# Variants of a minibinder against a WG repeat-containing protein

The target is a WG repeat-containing protein from Flavobacteriales.

Target sequence: MKNLVVLTFVFFSQLFFAQYQKVYKYDEYNQGWALVKTSSGTFGFIDKQKKVIVQPIYSKIEKFGVLDGNFALVKTISDGYGLIDRFGKEVVPAIYSKIEKFDAVKKDWALVKSRTDHYGFLDRTGKEVIPATYTLEEIKAKFQ

Starting 90-residue minibinder: NKEQEKLELMLQQYMYLLKPIIEYYKEKIKEYKEKGMKKPLKHLKENAKALAKDYIERIKELIKSPLIKEENKKKGKELIKEFEDLMKEN

Predicted structure:
């Protein structure tokens, strides 16, 4: 059971991001979404009611379908990679130095690399089915 | 003013980046402790520290500015303390 996090900052976050440097064309990434760019050069998404769907905290957001049809790869300003879904939820937190394509090594898994050069695997729910605590050699031994 | 708004925006961004790290690693540390995974727990904390370092340094720099509201300085300090306490747990 998840506790509801009180988002008293949401009001202030909306105010800070209401004056975007640029609002891109709707429907280019996901139906009903417009990419937005802040004055600090970070990206997020709004809907047609101008509500924030994805907080504009990313230095780069890739199109859906590159790693998986249901996810878009996101990169933070400190070079962490994560995944957002088509509902705007960060299913995979931006904590990895690399996230590889699903199904490349094993069906429904994506190889991930931590910021300390340890490897693991995610499933499509964003769960680490193999913790990112193994060296490359250890991962190779698991999947010869 | 423009400079204040920019600094407040930057502070919010770094806090939004640090918060999910704290929540994620809090859950993972608990899981690894319950499973008795001592060596993986050490690696988990090392990864968390490496990931949060830039965010914490940026928050510390920003909250020194007189242009940042005191309430937001306090929130930044509290978030950093929460991360540091998490790393010190046995």

All structures and binding effects are model predictions, which experiments might not bear out.

(1) The first mutant, Lys19Gly, scores above the starting design and becomes the running best. Lys19, on binder helix 1, only grazes target Phe9, and glycine makes no lasting contact. The long, charged side chain appears dispensable, but the contacts do not explain why removing it helps.

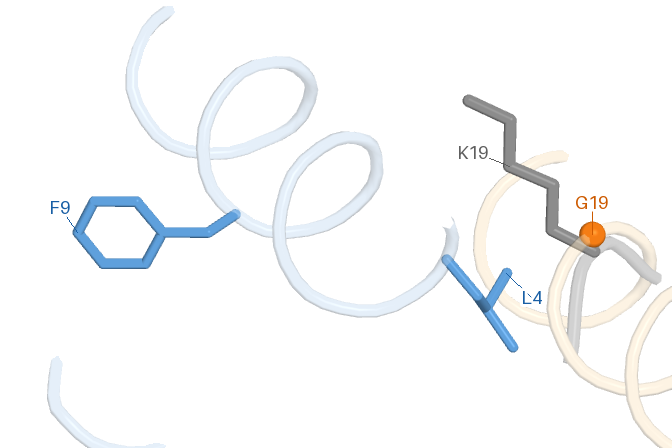
Lys19Gly with target Leu4 and Phe9; the old side chain is gray, the new one orange and the target residues blue. Only one of the repeated predictions is pictured each time, with dashes for its possible hydrogen bonds; some don't hold up in repeat predictions, and the text doesn't count them.

(2) Lys6Asn leaves the modelled interface about as good as before and is not kept. Both side chains at this helix 1 position merely brush target Ser39, so trading a charged amine for a shorter, neutral amide has little to disturb.

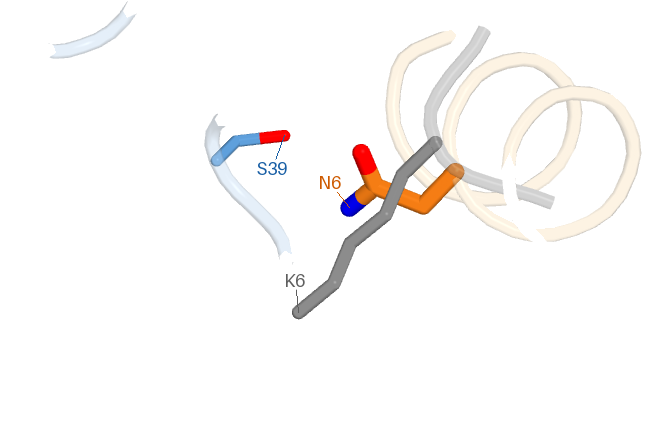
Lys6Asn with target Ser39.

(3) Asp54Leu, on helix 2, scores level with the running best, so Asp54 stays. Leucine rests against target Ser78, which the aspartate hardly reaches. A small polar serine probably offers too little nonpolar surface to reward the added packing.

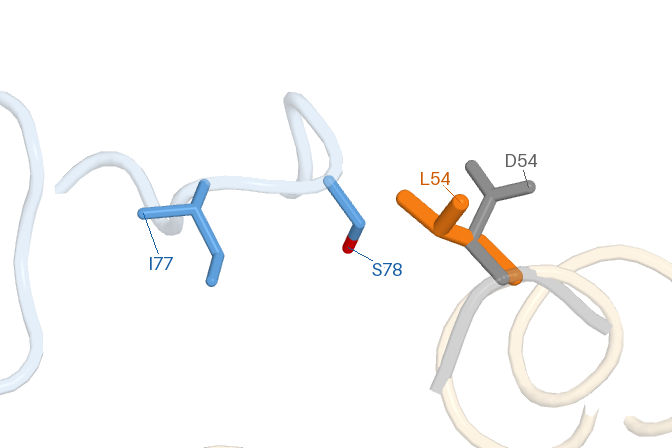
Asp54Leu with target Ile77 and Ser78.

(4) The calculation strongly disfavors Tyr24Ala, and the swap is dropped. In the running best, the Tyr24 ring extends from helix 1 to lie against target Pro93 and Ile95. With alanine, the binder cannot be placed reliably on the target. A methyl group presumably cannot cover this hydrophobic patch, which suggests that the ring anchors the complex.

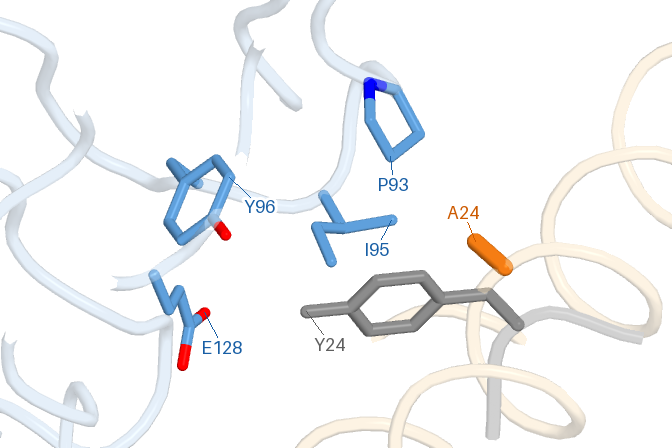
Tyr24Ala with target Pro93, Ile95, Tyr96 and Glu128.

(5) The mutant combining Leu17Lys and Tyr32Phe is expected to be a much weaker binder and is set aside. Before these helix 1 swaps, Leu17 sits against target Ile57, Thr76 and Ile77, while Tyr32 hydrogen-bonds to target Glu128. Afterward, no dependable binding arrangement emerges. Burying a charge among largely nonpolar side chains is a likely cost, but phenylalanine also lacks the hydrogen-bonding hydroxyl, and this mutant cannot separate the two effects.

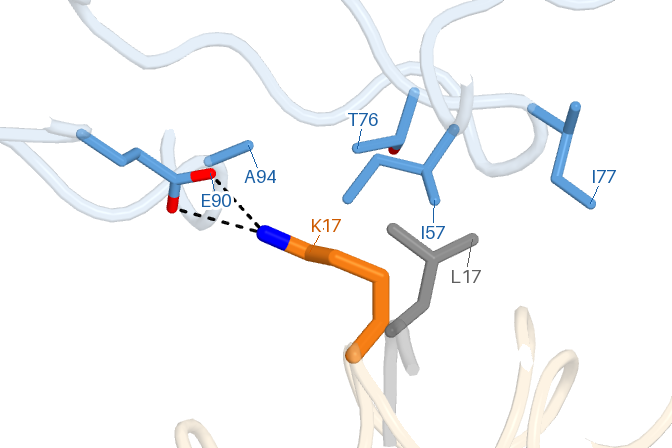
Leu17Lys with target Ile57, Thr76, Ile77, Glu90 and Ala94.

(6) With Leu17Thr alone, the modelled interface improves, and the swap is carried forward. Threonine only skims target Ile57 and Thr76 and no longer reaches Ile77. Nearby, binder Gln13 gains a hydrogen bond to target Thr38, and binder Gln12 moves from target Phe12 to Phe17. Close packing by leucine thus appears unnecessary, and a smaller, uncharged residue may let the helix settle more comfortably.

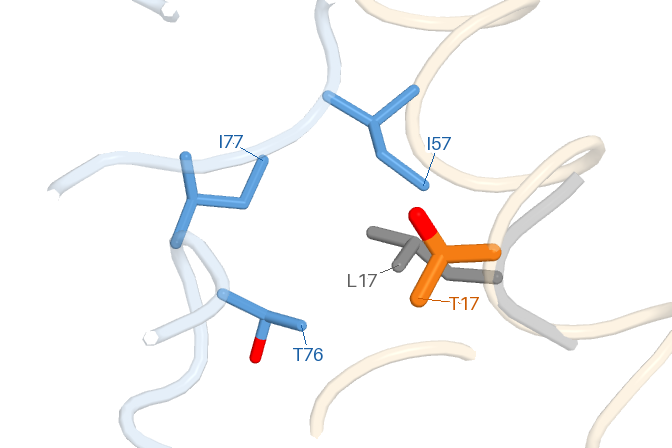
Leu17Thr with target Ile57, Thr76 and Ile77.

(7) Lys6Leu together with Pro40Ala is favored by the calculation, and both swaps enter the running best. Leu6 meets target Ser40, whereas Lys6 has no persistent partner at this stage. On helix 2, Ala40 makes lighter contact with target Thr133 than proline does, and elsewhere binder Gln12 loses target Phe17. The gain could come from the new packing or from alanine's better fit to a helical backbone, so neither swap can be credited alone.

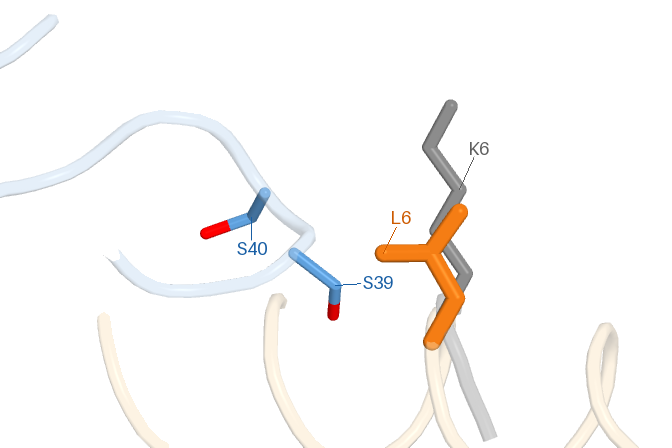
Lys6Leu with target Ser39 and Ser40.

(8) When Tyr16Gly is paired with Leu51Asp, the modelled interface deteriorates sharply, and neither swap is kept. Tyr16 on helix 1 lies across target Phe12, Gln55 and Ile57, while glycine retains only a faint contact with Ile57. On helix 2, Asp51 contacts target Ile95 and Arg115 as leucine does, and adds a salt bridge to the arginine. The binder shifts: its Tyr24 hydrogen-bonds to target Glu128 and its Arg58 reaches target Ile77, but its Leu9 and Gln12 leave target Phe16 and its Pro20 leaves target Phe9. A carboxylate beside hydrophobic Ile95, a flexible glycine within the helix, or both may outweigh the salt bridge.

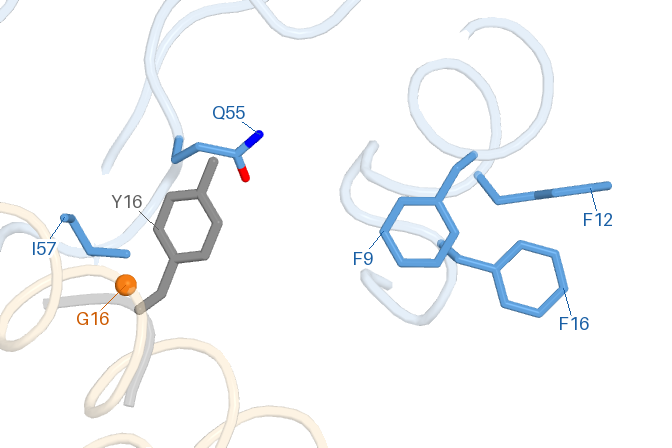
Tyr16Gly with target Phe9, Phe12, Phe16, Gln55 and Ile57.

(9) Lys26Leu makes no appreciable difference to the prediction, and the running best stands. Neither residue at this helix 1 position engages the target, so the added hydrophobic surface has no partner there. Binder Asn47 picks up target Ser114, while binder Leu9 and Pro20 lose target Phe16 and Phe9, respectively, with no net effect.

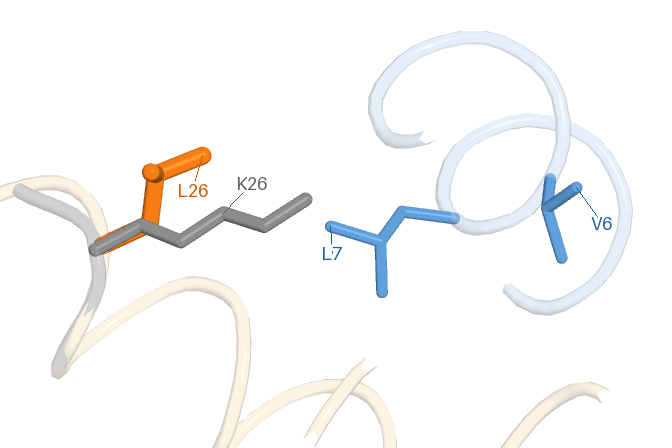
Lys26Leu with target Val6 and Leu7.

(10) The Pro20Lys mutant is expected to be a stronger binder and takes over as the running best. Proline's contact with target Phe9 gives way to a salt bridge between Lys20 and target Glu90. The binder repositions, bringing its Tyr55 and Arg58 against target Ile77 and separating its Gln12 from target Phe16. Charge pairing may contribute, as may the removal of a proline that interrupts backbone hydrogen bonding in the middle of helix 1.

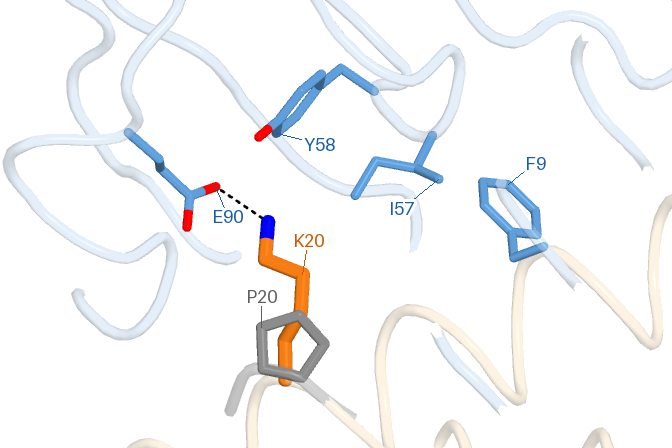
Pro20Lys with target Phe9, Ile57, Tyr58 and Glu90.

(11) Leu51Ala and Tyr55Phe, both on helix 2, together score above the running best and are retained. Ala51 still contacts target Ile95. Phe55 gives up the tyrosine's hydrogen bond to target Thr76 and instead packs against it, while keeping Ile77 and Ser78. The binder shifts again, and its Asn47 loses both packing against target Thr116 and a hydrogen bond to that residue's backbone. Trimming both side chains without adding charge may let the helix seat better, although their separate contributions are unknown.

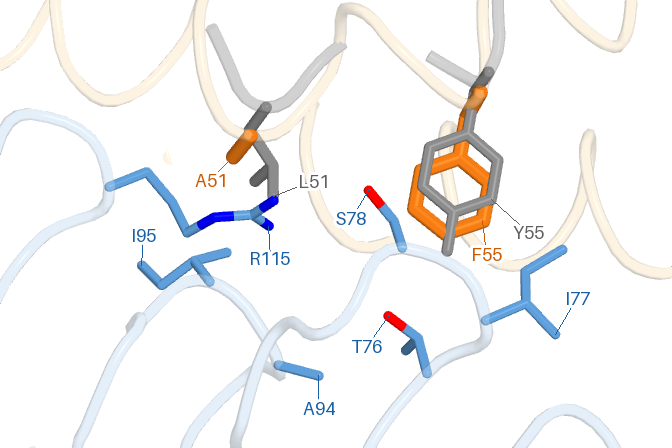
Tyr55Phe and Leu51Ala with target Thr76, Ile77, Ser78, Ala94, Ile95 and Arg115.

(12) The calculation is indifferent to Leu6Lys combined with Glu8Lys, and the pair is not adopted. Restoring Lys6 loosens the contact with target Ser39 and Ser40, while binder Leu9 gains target Thr38. Binder position 8 has no stable partner with either charge. Leu6 therefore seems to matter little here, a hint that Pro40Ala may have contributed more in mutant 7.

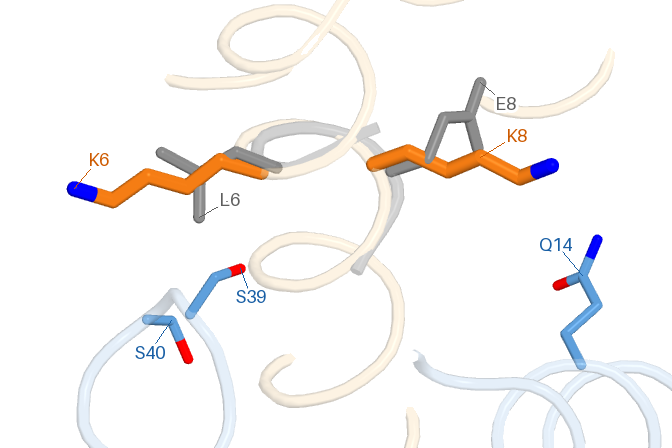
Leu6Lys and Glu8Lys with target Gln14, Ser39 and Ser40.

(13) His43Phe with Asn47Asp is predicted to bind about as well as the running best, which is unchanged. Both helix 2 swaps preserve the existing contacts: phenylalanine lies against target His118 and Thr133 as histidine does, and aspartate takes over the hydrogen bonds from asparagine to target Ser114 and Thr116. Similar shapes probably allow each replacement to do the same job.

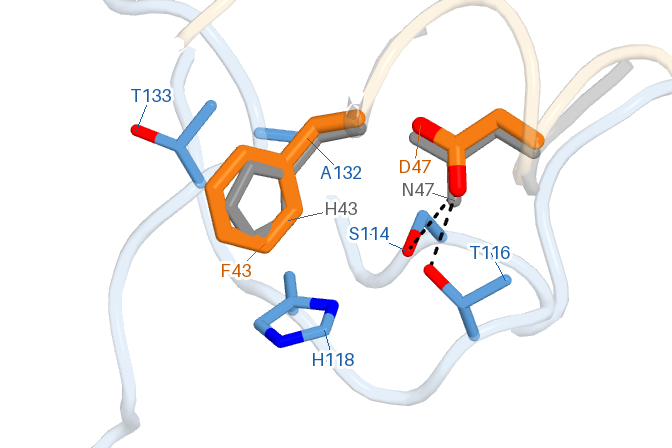
Asn47Asp and His43Phe with target Ser114, Thr116, His118, Ala132 and Thr133.

(14) Tyr32Ala scores on a par with the running best and is not carried forward. By now Tyr32 has only glancing contact with target Glu128 and Pro131, and alanine loses even that. This tolerance points toward Leu17Lys as the main liability in mutant 5, although Tyr32 does form a hydrogen bond in that earlier background.

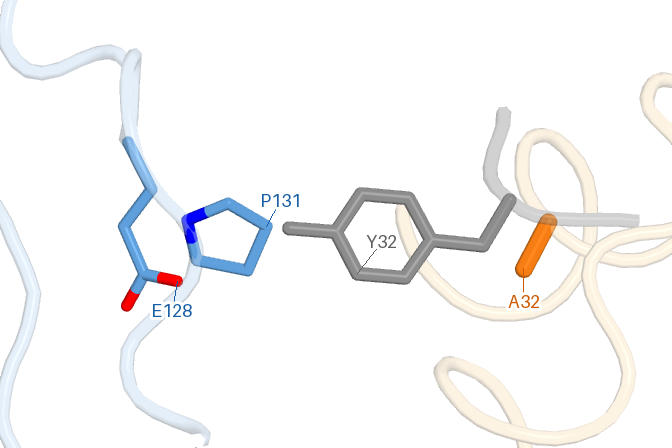
Tyr32Ala with target Glu128 and Pro131.

(15) With Tyr16Ala and Ile22His, the modelled interface neither improves nor deteriorates, and both swaps are left out. The tyrosine's packing against target Gln55 and Ile57 dwindles to light contacts with those residues and with Phe9 and Phe12. Binder position 22 stays off the interface. Binder Lys20 gains a hydrogen bond to target Gln55 and packing against Ile57, which may compensate for the missing ring.

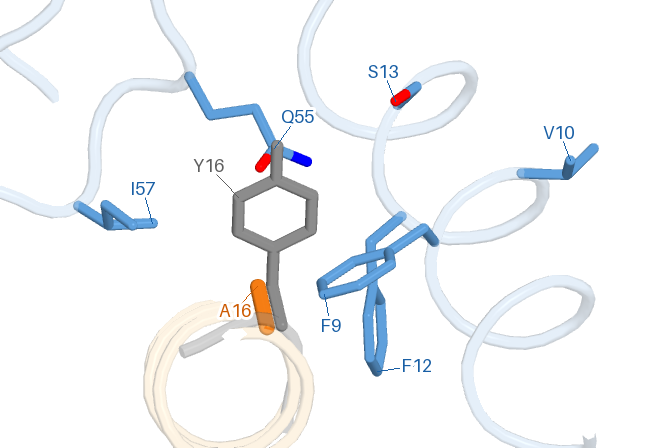
Tyr16Ala with target Phe9, Val10, Phe12, Ser13, Gln55 and Ile57.

(16) Tyr16Gln is neither favored nor disfavored by the calculation, so tyrosine remains. Glutamine keeps contact with target Gln55 and Ile57 and adds Phe12, while binder Lys20 again reaches target Ile57. An aromatic ring seems unnecessary here. The loss in mutant 8 may therefore owe more to Asp51 or to glycine's flexibility, though the binder has shifted since then.

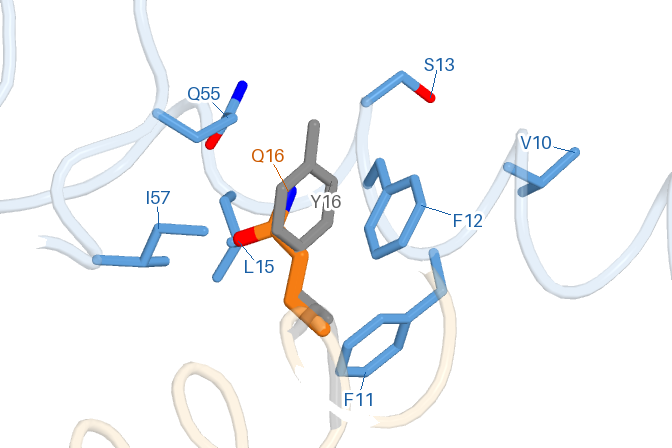
Tyr16Gln with target residues including Phe12, Gln55 and Ile57.

The best design overall is mutant 11, which carries Lys6Leu, Leu17Thr, Lys19Gly, Pro20Lys, Pro40Ala, Leu51Ala and Tyr55Phe. It scores far above the start, and its interface is predicted with confidence.

Final sequence: NKEQELLELMLQQYMYTLGKIIEYYKEKIKEYKEKGMKKALKHLKENAKAAAKDFIERIKELIKSPLIKEENKKKGKELIKEFEDLMKEN

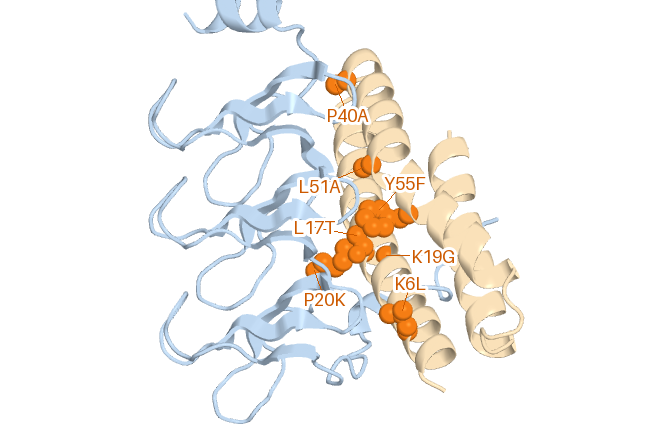
The final complex, with the target in pale blue, the binder in pale orange and side chains that differ from the start as orange spheres.

Against this target, the predictions favor two helices that cover the hydrophobic patches at Pro93 and Ile95 and at Ile57 and Ile77. The clearest requirement is a large side chain such as tyrosine at binder position 24, over the first patch. Beside the second, position 17 does better with small, neutral threonine than with leucine. Alanine at 51 and phenylalanine at 55 are favored as a pair, facing target Ile95 and the stretch from Thr76 to Ser78, respectively.

Polar contacts surround this core. Lysine is preferred to proline at binder position 20, next to target Glu90, although the final model shows packing there rather than a salt bridge. Binder Gln13, never varied, hydrogen-bonds to target Ser40, Thr42 and the Pro56 backbone. Position 47 accepts asparagine or aspartate for bonding to target Ser114 and Thr116, and position 43 accepts either ring tried against target His118 and Thr133.

Binder positions 6, 16, 26, 32 and 54 tolerate at least some change. The predictions argue against truncating Tyr24 and, less certainly because the evidence comes from paired swaps, against lysine at 17, aspartate at 51 or glycine at 16.